Student: The target is a bacterial DUF523 domain-containing protein: MMVLISACLLGIRCRYDNKILKLEPSQKKIINNLIKHEVLIPVCPEQLGGLPTPRSPAKIIKNKVMNEQGIDVTQNFKNGAVQIVKLAKIFKIKTVYLKNSSPSCGKSGITTKNLRKLPVKIYHI

The starting design is an 85-residue minibinder: GLALLEALDETAFDPGDADKIVAAFEKAGPDPAEYFRLMEKLLDAQQREDFVVIGRILLETQTASPETLFQYAYVLVRQLRKSRR

Structure prediction before any mutation:
Amino acid sequence: MMVLISACLLGIRCRYDNKILKLEPSQKKIINNLIKHEVLIPVCPEQLGGLPTPRSPAKIIKNKVMNEQGIDVTQNFKNGAVQIVKLAKIFKIKTVYLKNSSPSCGKSGITTKNLRKLPVKIYHI
Amino acid sequence: GLALLEALDETAFDPGDADKIVAAFEKAGPDPAEYFRLMEKLLDAQQREDFVVIGRILLETQTASPETLFQYAYVLVRQLRKSRR
Repeated sequence: MMVLISACLLGIRCRYDNKILKLEPSQKKIINNLIKHEVLIPVCPEQLGGLPTPRSPAKIIKNKVMNEQGIDVTQNFKNGAVQIVKLAKIFKIKTVYLKNSSPSCGKSGITTKNLRKLPVKIYHI
Repeated sequence: GLALLEALDETAFDPGDADKIVAAFEKAGPDPAEYFRLMEKLLDAQQREDFVVIGRILLETQTASPETLFQYAYVLVRQLRKSRR
């Protein structure tokens, strides 16, 4: 089955700090099982939204996404979420695995909010 | 650096031959020129659904470093290998 997964969970350099994510043992177990049994499509909503790597970290503040330099990056986050939704529709994705604790991929993240409009199952790991 | 491009040229790219592409990536390592050659060959491939996802991800993340784009291409080609039947 084809599933979308946050690219950083597969060791792709897409994090705001340009570092490879160090996985916890529980994350490694889940990801190793996914690698074995699924077709994994790596995505990063922030890169798909046109943000560079590295970049200033961002937070959701009210209805905006602001980085630590005071720049409004809301539209970049929304554009990335739109790209993820387009990919999910084109490839009839039914399952998505997203990185926890992220303003794009986290439980309250912009990408998560947009994916909840689709009949997809979302796992935050 | 040029070894990945030479391997792809020598074997002639075939969208159904993902194993040769994976082997070329593993042999060459990250090289920006090889990324552009691979992206071009993947976008010309006949298997529309698989290569549409590859092409879209690579094109939409063009602001990423060449190393990151190589990592996307490498991972995506391996997933194409798994989906091939």

Where do they meet?

Tutor: The binder's fourth helix rests against target Leu87 and Phe91. Its fifth helix crosses target Ile12 and Pro42, hydrogen bonds to exposed backbone, and forms a salt bridge from Glu67 to target Arg13. All structures and binding changes here are computed, not measured.

Student: What happens with binder Ile57 to Leu plus Gln71 to Leu?

Tutor: The modelled interface deteriorates sharply, leaving no reliable pose. Ile57 originally touches target Leu87, while Gln71 hydrogen bonds to the backbone of target Gly11 and Arg13. Leucine's side chain cannot make those bonds, though either mutation could contribute.

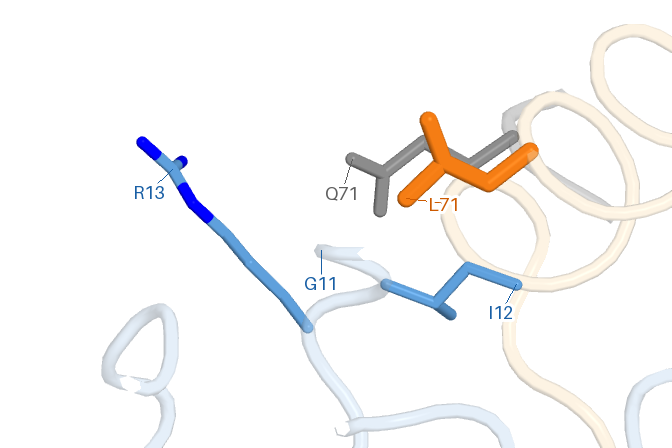
Gln71 to Leu, with the old side chain gray, the new one orange, and target Gly11, Ile12 and Arg13 blue. In every panel, a dashed line is a polar contact in that particular model; the discussion ignores those that don't recur across predictions.

Student: What about Glu60 to Phe in the fourth helix?

Tutor: Predicted binding is weaker. Glu60 has no consistent partner, whereas phenylalanine meets target Leu48 and Gln83. Binder Arg56 gains a hydrogen bond to that glutamine but also approaches target Lys86, so repulsion may offset the gains.

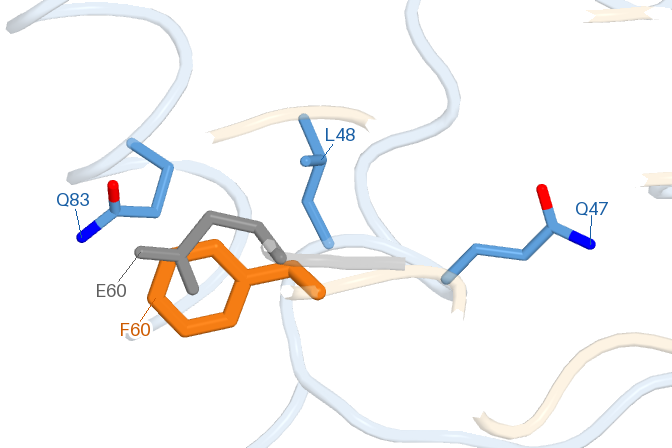
Glu60 to Phe beside target Gln47, Leu48 and Gln83.

Student: And Leu76 to Asp in the fifth helix?

Tutor: Predicted binding is much weaker, and the binder's placement becomes uncertain. Leu76 only grazes target Ile41 and Pro42, but putting a charge beside these nonpolar residues probably costs favorable interactions with water.

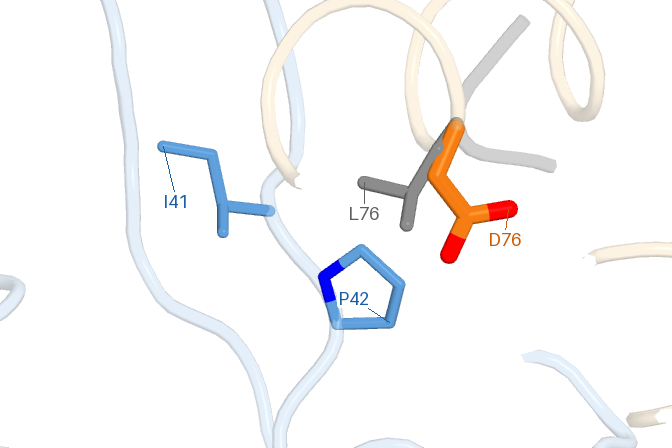
Leu76 to Asp beside target Ile41 and Pro42.

Student: What does Gln79 to Ile do, one turn along?

Tutor: The modelled interface deteriorates greatly, with no dependable arrangement of the chains. Gln79 lies against target Leu40 and hydrogen bonds to its backbone. Isoleucine lacks the amide, which likely removes an anchor.

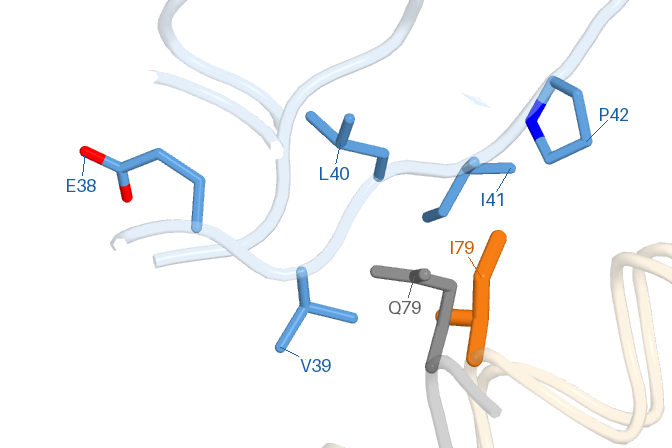
Gln79 to Ile near target Val39, Leu40 and Ile41.

Student: How does Gln71 to Thr fare?

Tutor: Predicted binding is far weaker, again without a trustworthy pose. Threonine is polar, but probably too short to reach the backbone of target Gly11 and Arg13. Together with the leucine design, this suggests that both reach and hydrogen bonding matter.

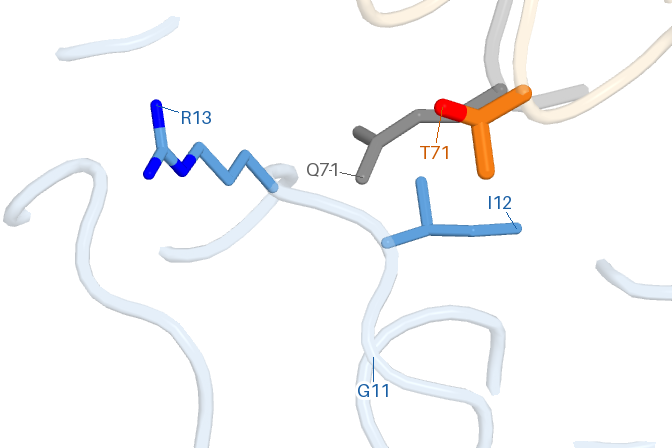
Gln71 to Thr near target Gly11, Ile12 and Arg13.

Student: What about Ile54 to Tyr in the fourth helix?

Tutor: The modelled interface improves greatly, and this design replaces the start as the current lead. Ile54 makes no lasting contact. Tyrosine reaches target Ile41, Val43, Leu48, Leu87 and Phe91, and hydrogen bonds to the backbone of Pro42. Its ring seems to fill a hydrophobic hollow while its hydroxyl finds a polar partner.

The binder also shifts. Its Asp50 now meets target Ile90 and its Phe51 meets target Met2 and Phe91, while its Val53 leaves Phe91.

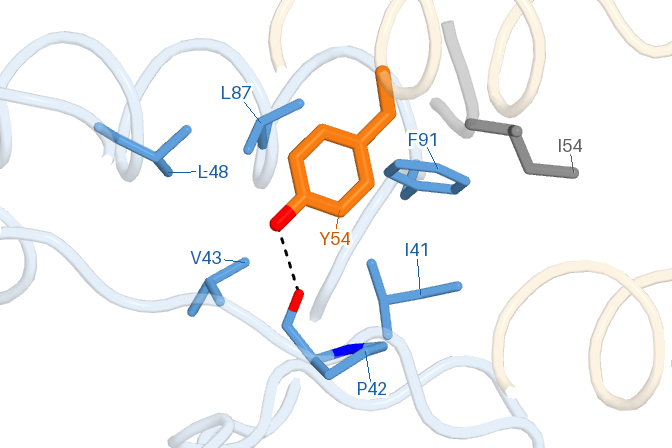
Ile54 to Tyr among target Ile41, Pro42, Val43, Leu48, Leu87 and Phe91.

Student: With Tyr54 carried forward, what does Asp50 to Pro do?

Tutor: Predicted binding is essentially unchanged. Either residue sits against target Ile90 and Phe91, so the charge appears dispensable at this spot in the fourth helix. The current lead keeps Asp50.

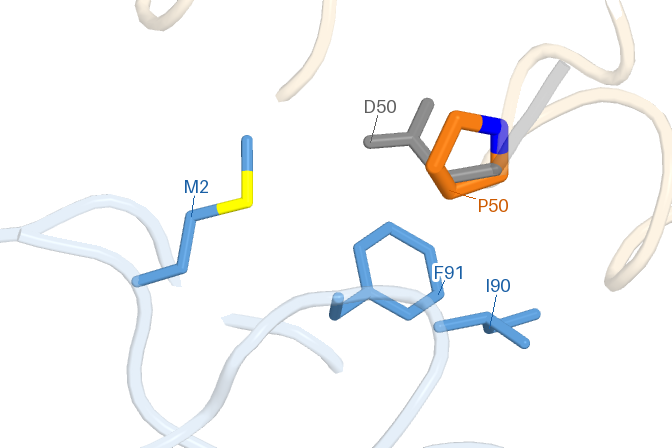
Asp50 to Pro beside target Ile90 and Phe91.

Student: And its neighbor, Phe51 to Ile?

Tutor: The modelled interface deteriorates markedly. Phenylalanine spans target Met2, Ile41 and Phe91, but isoleucine retains only Phe91, and binder Val53 loses target Ile90. A smaller, branched side chain apparently cannot cover this patch.

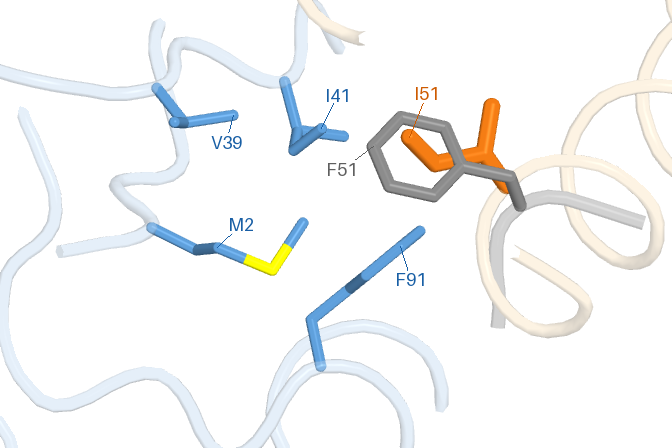
Phe51 to Ile near target Met2, Ile41 and Phe91.

Student: What if Phe51 to Val comes with Tyr72 to Ile?

Tutor: Predicted binding is weaker. Valine only brushes target Phe91. In the fifth helix, Tyr72 contacts target Ala7, Ile12 and Pro42 and hydrogen bonds to Gln47, whereas isoleucine keeps just Ile12. The binder moves and finds other contacts, which may cushion the loss, but the mutations' effects cannot be separated.

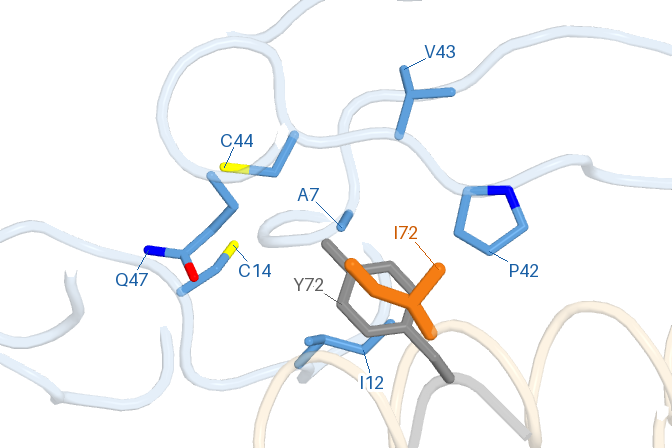
Tyr72 to Ile among target Ala7, Ile12, Pro42 and Gln47.

Student: How about Val75 to Asp in the fifth helix?

Tutor: The modelled interface deteriorates. Both residues touch target Pro42, but the pose changes, separating binder Asp50 from target Ile90 and binder Tyr54 from target Val43. A carboxylate probably suits the nonpolar proline ring less than valine does.

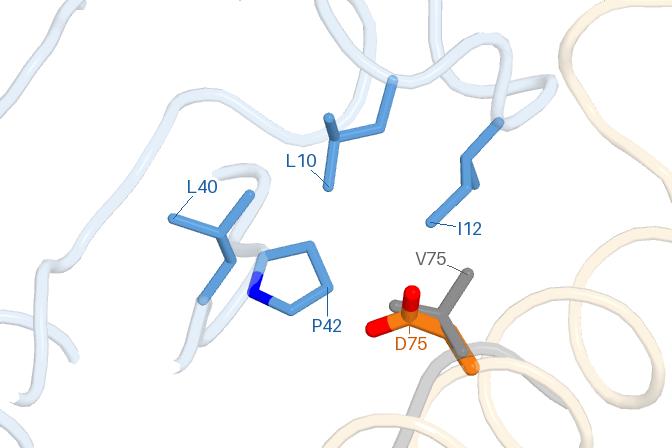
Val75 to Asp near target Ile12 and Pro42.

Student: What does Phe51 to Trp give?

Tutor: Much weaker predicted binding. Tryptophan keeps target Met2, Ile41 and Phe91 and adds Val39, although binder Tyr54 loses target Val43. The contacts do not readily explain so large a drop; perhaps the bigger ring disturbs the neighboring fit.

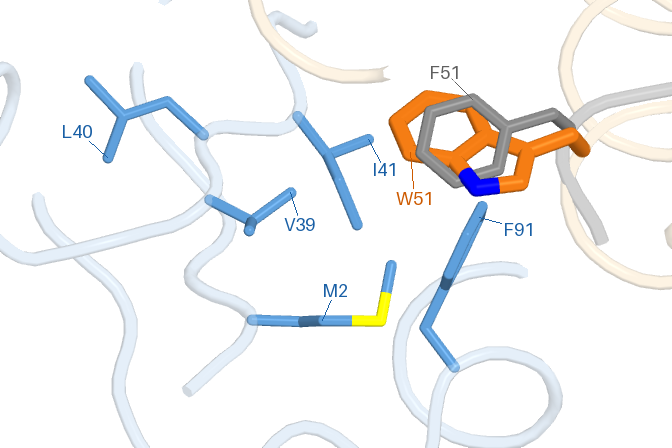
Phe51 to Trp among target Met2, Val39, Ile41 and Phe91.

Student: And Leu76 to Ile?

Tutor: Here the modelled interface deteriorates. In the current lead, Leu76 rests on target Ile41, while isoleucine finds no stable partner. Binder Asp50 and Tyr54 also lose target Ile90 and Val43, respectively. Alongside the aspartate design, this suggests that shape matters as well as hydrophobicity.

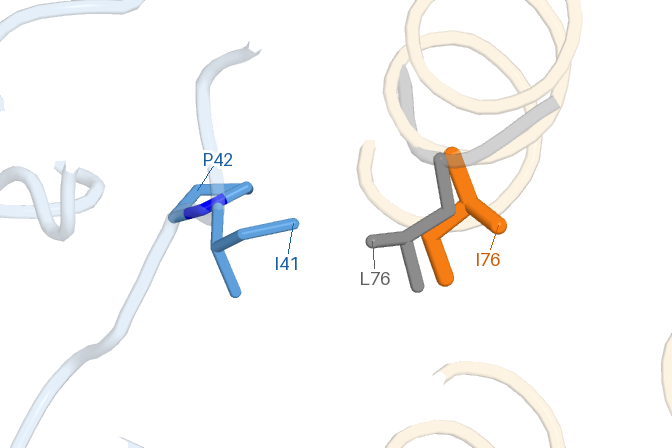
Leu76 to Ile beside target Ile41 and Pro42.

Student: What happens with Leu58 to His in the fourth helix?

Tutor: Binding is predicted to be weaker. Leucine only skims target Leu48 and histidine contacts it more fully, but the binder repositions and its Tyr54 loses target Val43. The polar ring may gain its contact at the expense of better packing nearby.

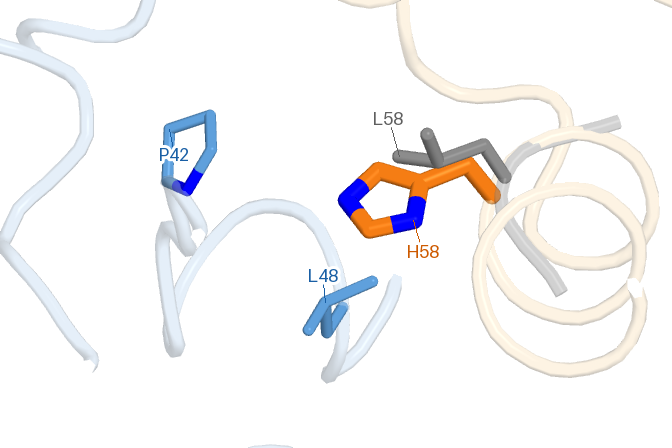
Leu58 to His near target Pro42 and Leu48.

Student: How about Phe51 to Tyr together with Tyr54 to Asn?

Tutor: The modelled interface deteriorates severely, and no convincing pose emerges. Asparagine is probably too small and polar for the hollow that Tyr54 fills, while position 51 brings a hydroxyl toward nonpolar target Met2, Ile41 and Phe91. Neither mutation can be blamed alone.

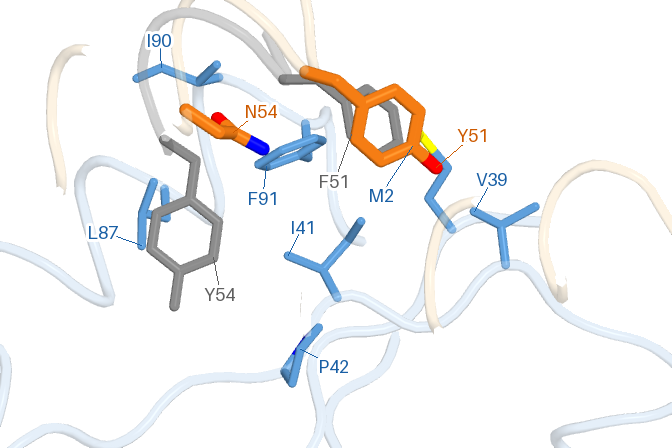
Phe51 to Tyr and Tyr54 to Asn, laid onto the earlier design's pose, near target Met2, Ile41, Pro42 and Phe91.

Student: And Phe51 to Leu?

Tutor: Predicted binding is far weaker. Of the ring's target partners, leucine retains only Met2. The pose shifts, and binder Lys82 loses its backbone hydrogen bond to target Glu38 and its contact with Val39. As with isoleucine, hydrophobicity alone seems insufficient.

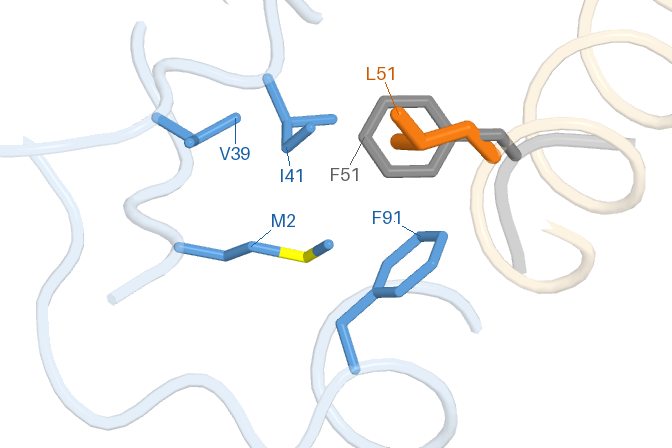
Phe51 to Leu near target Met2, Ile41 and Phe91.

Student: What about Pro15 to Ala with Lys82 to Arg?

Tutor: Predicted binding is stronger, and both mutations join the current lead. In the first helix, Pro15 has no persistent contact, while alanine lightly touches target Lys36. In the fifth, Lys82 hydrogen bonds to the backbone of target Ile35 and Glu38, whereas arginine bonds to that of Ile35 and Lys36. Binder Gln79 takes over the contact with target Val39. Arginine's broad guanidinium group may suit these backbone carbonyls, but the gain belongs to the pair.

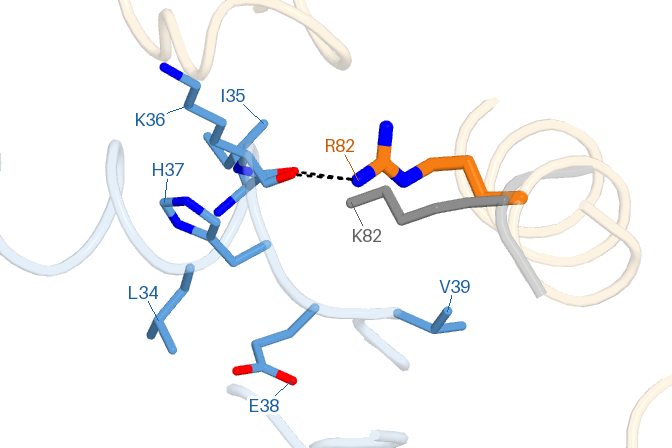
Lys82 to Arg beside target Ile35, Lys36, Glu38 and Val39.

Student: Which design is best overall?

Tutor: The one combining Pro15 to Ala, Ile54 to Tyr and Lys82 to Arg. Its interface is confidently modelled, and its predicted binding is much stronger than the start's. Its sequence is: GLALLEALDETAFDAGDADKIVAAFEKAGPDPAEYFRLMEKLLDAQQREDFVVYGRILLETQTASPETLFQYAYVLVRQLRRSRR

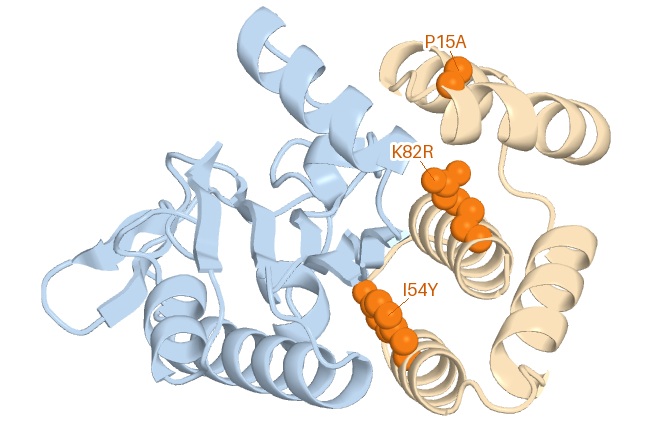
The final complex, with the target pale blue, the binder pale orange, and the side chains that differ from the start as orange spheres.

Student: So what does this target want from a binder?

Tutor: The predictions favor fitted aromatic rings on the fourth helix: Tyr54 among target Ile41, Val43, Leu87 and Phe91, bonded to the backbone of Pro42, and Phe51 across target Met2, Ile41 and Phe91. On the fifth helix, they favor nonpolar Val75 and Leu76 near target Pro42, and long polar side chains that reach target backbone, namely Gln71 and Gln79. Binder Tyr72 and Arg82 fit this pattern, though neither is changed alone.

They disfavor aspartate at binder positions 75 and 76, losing those glutamine amides, and replacing Phe51 with an aliphatic side chain or a larger ring. Extra contact, as at binder positions 58 and 60, does not by itself make predicted binding stronger.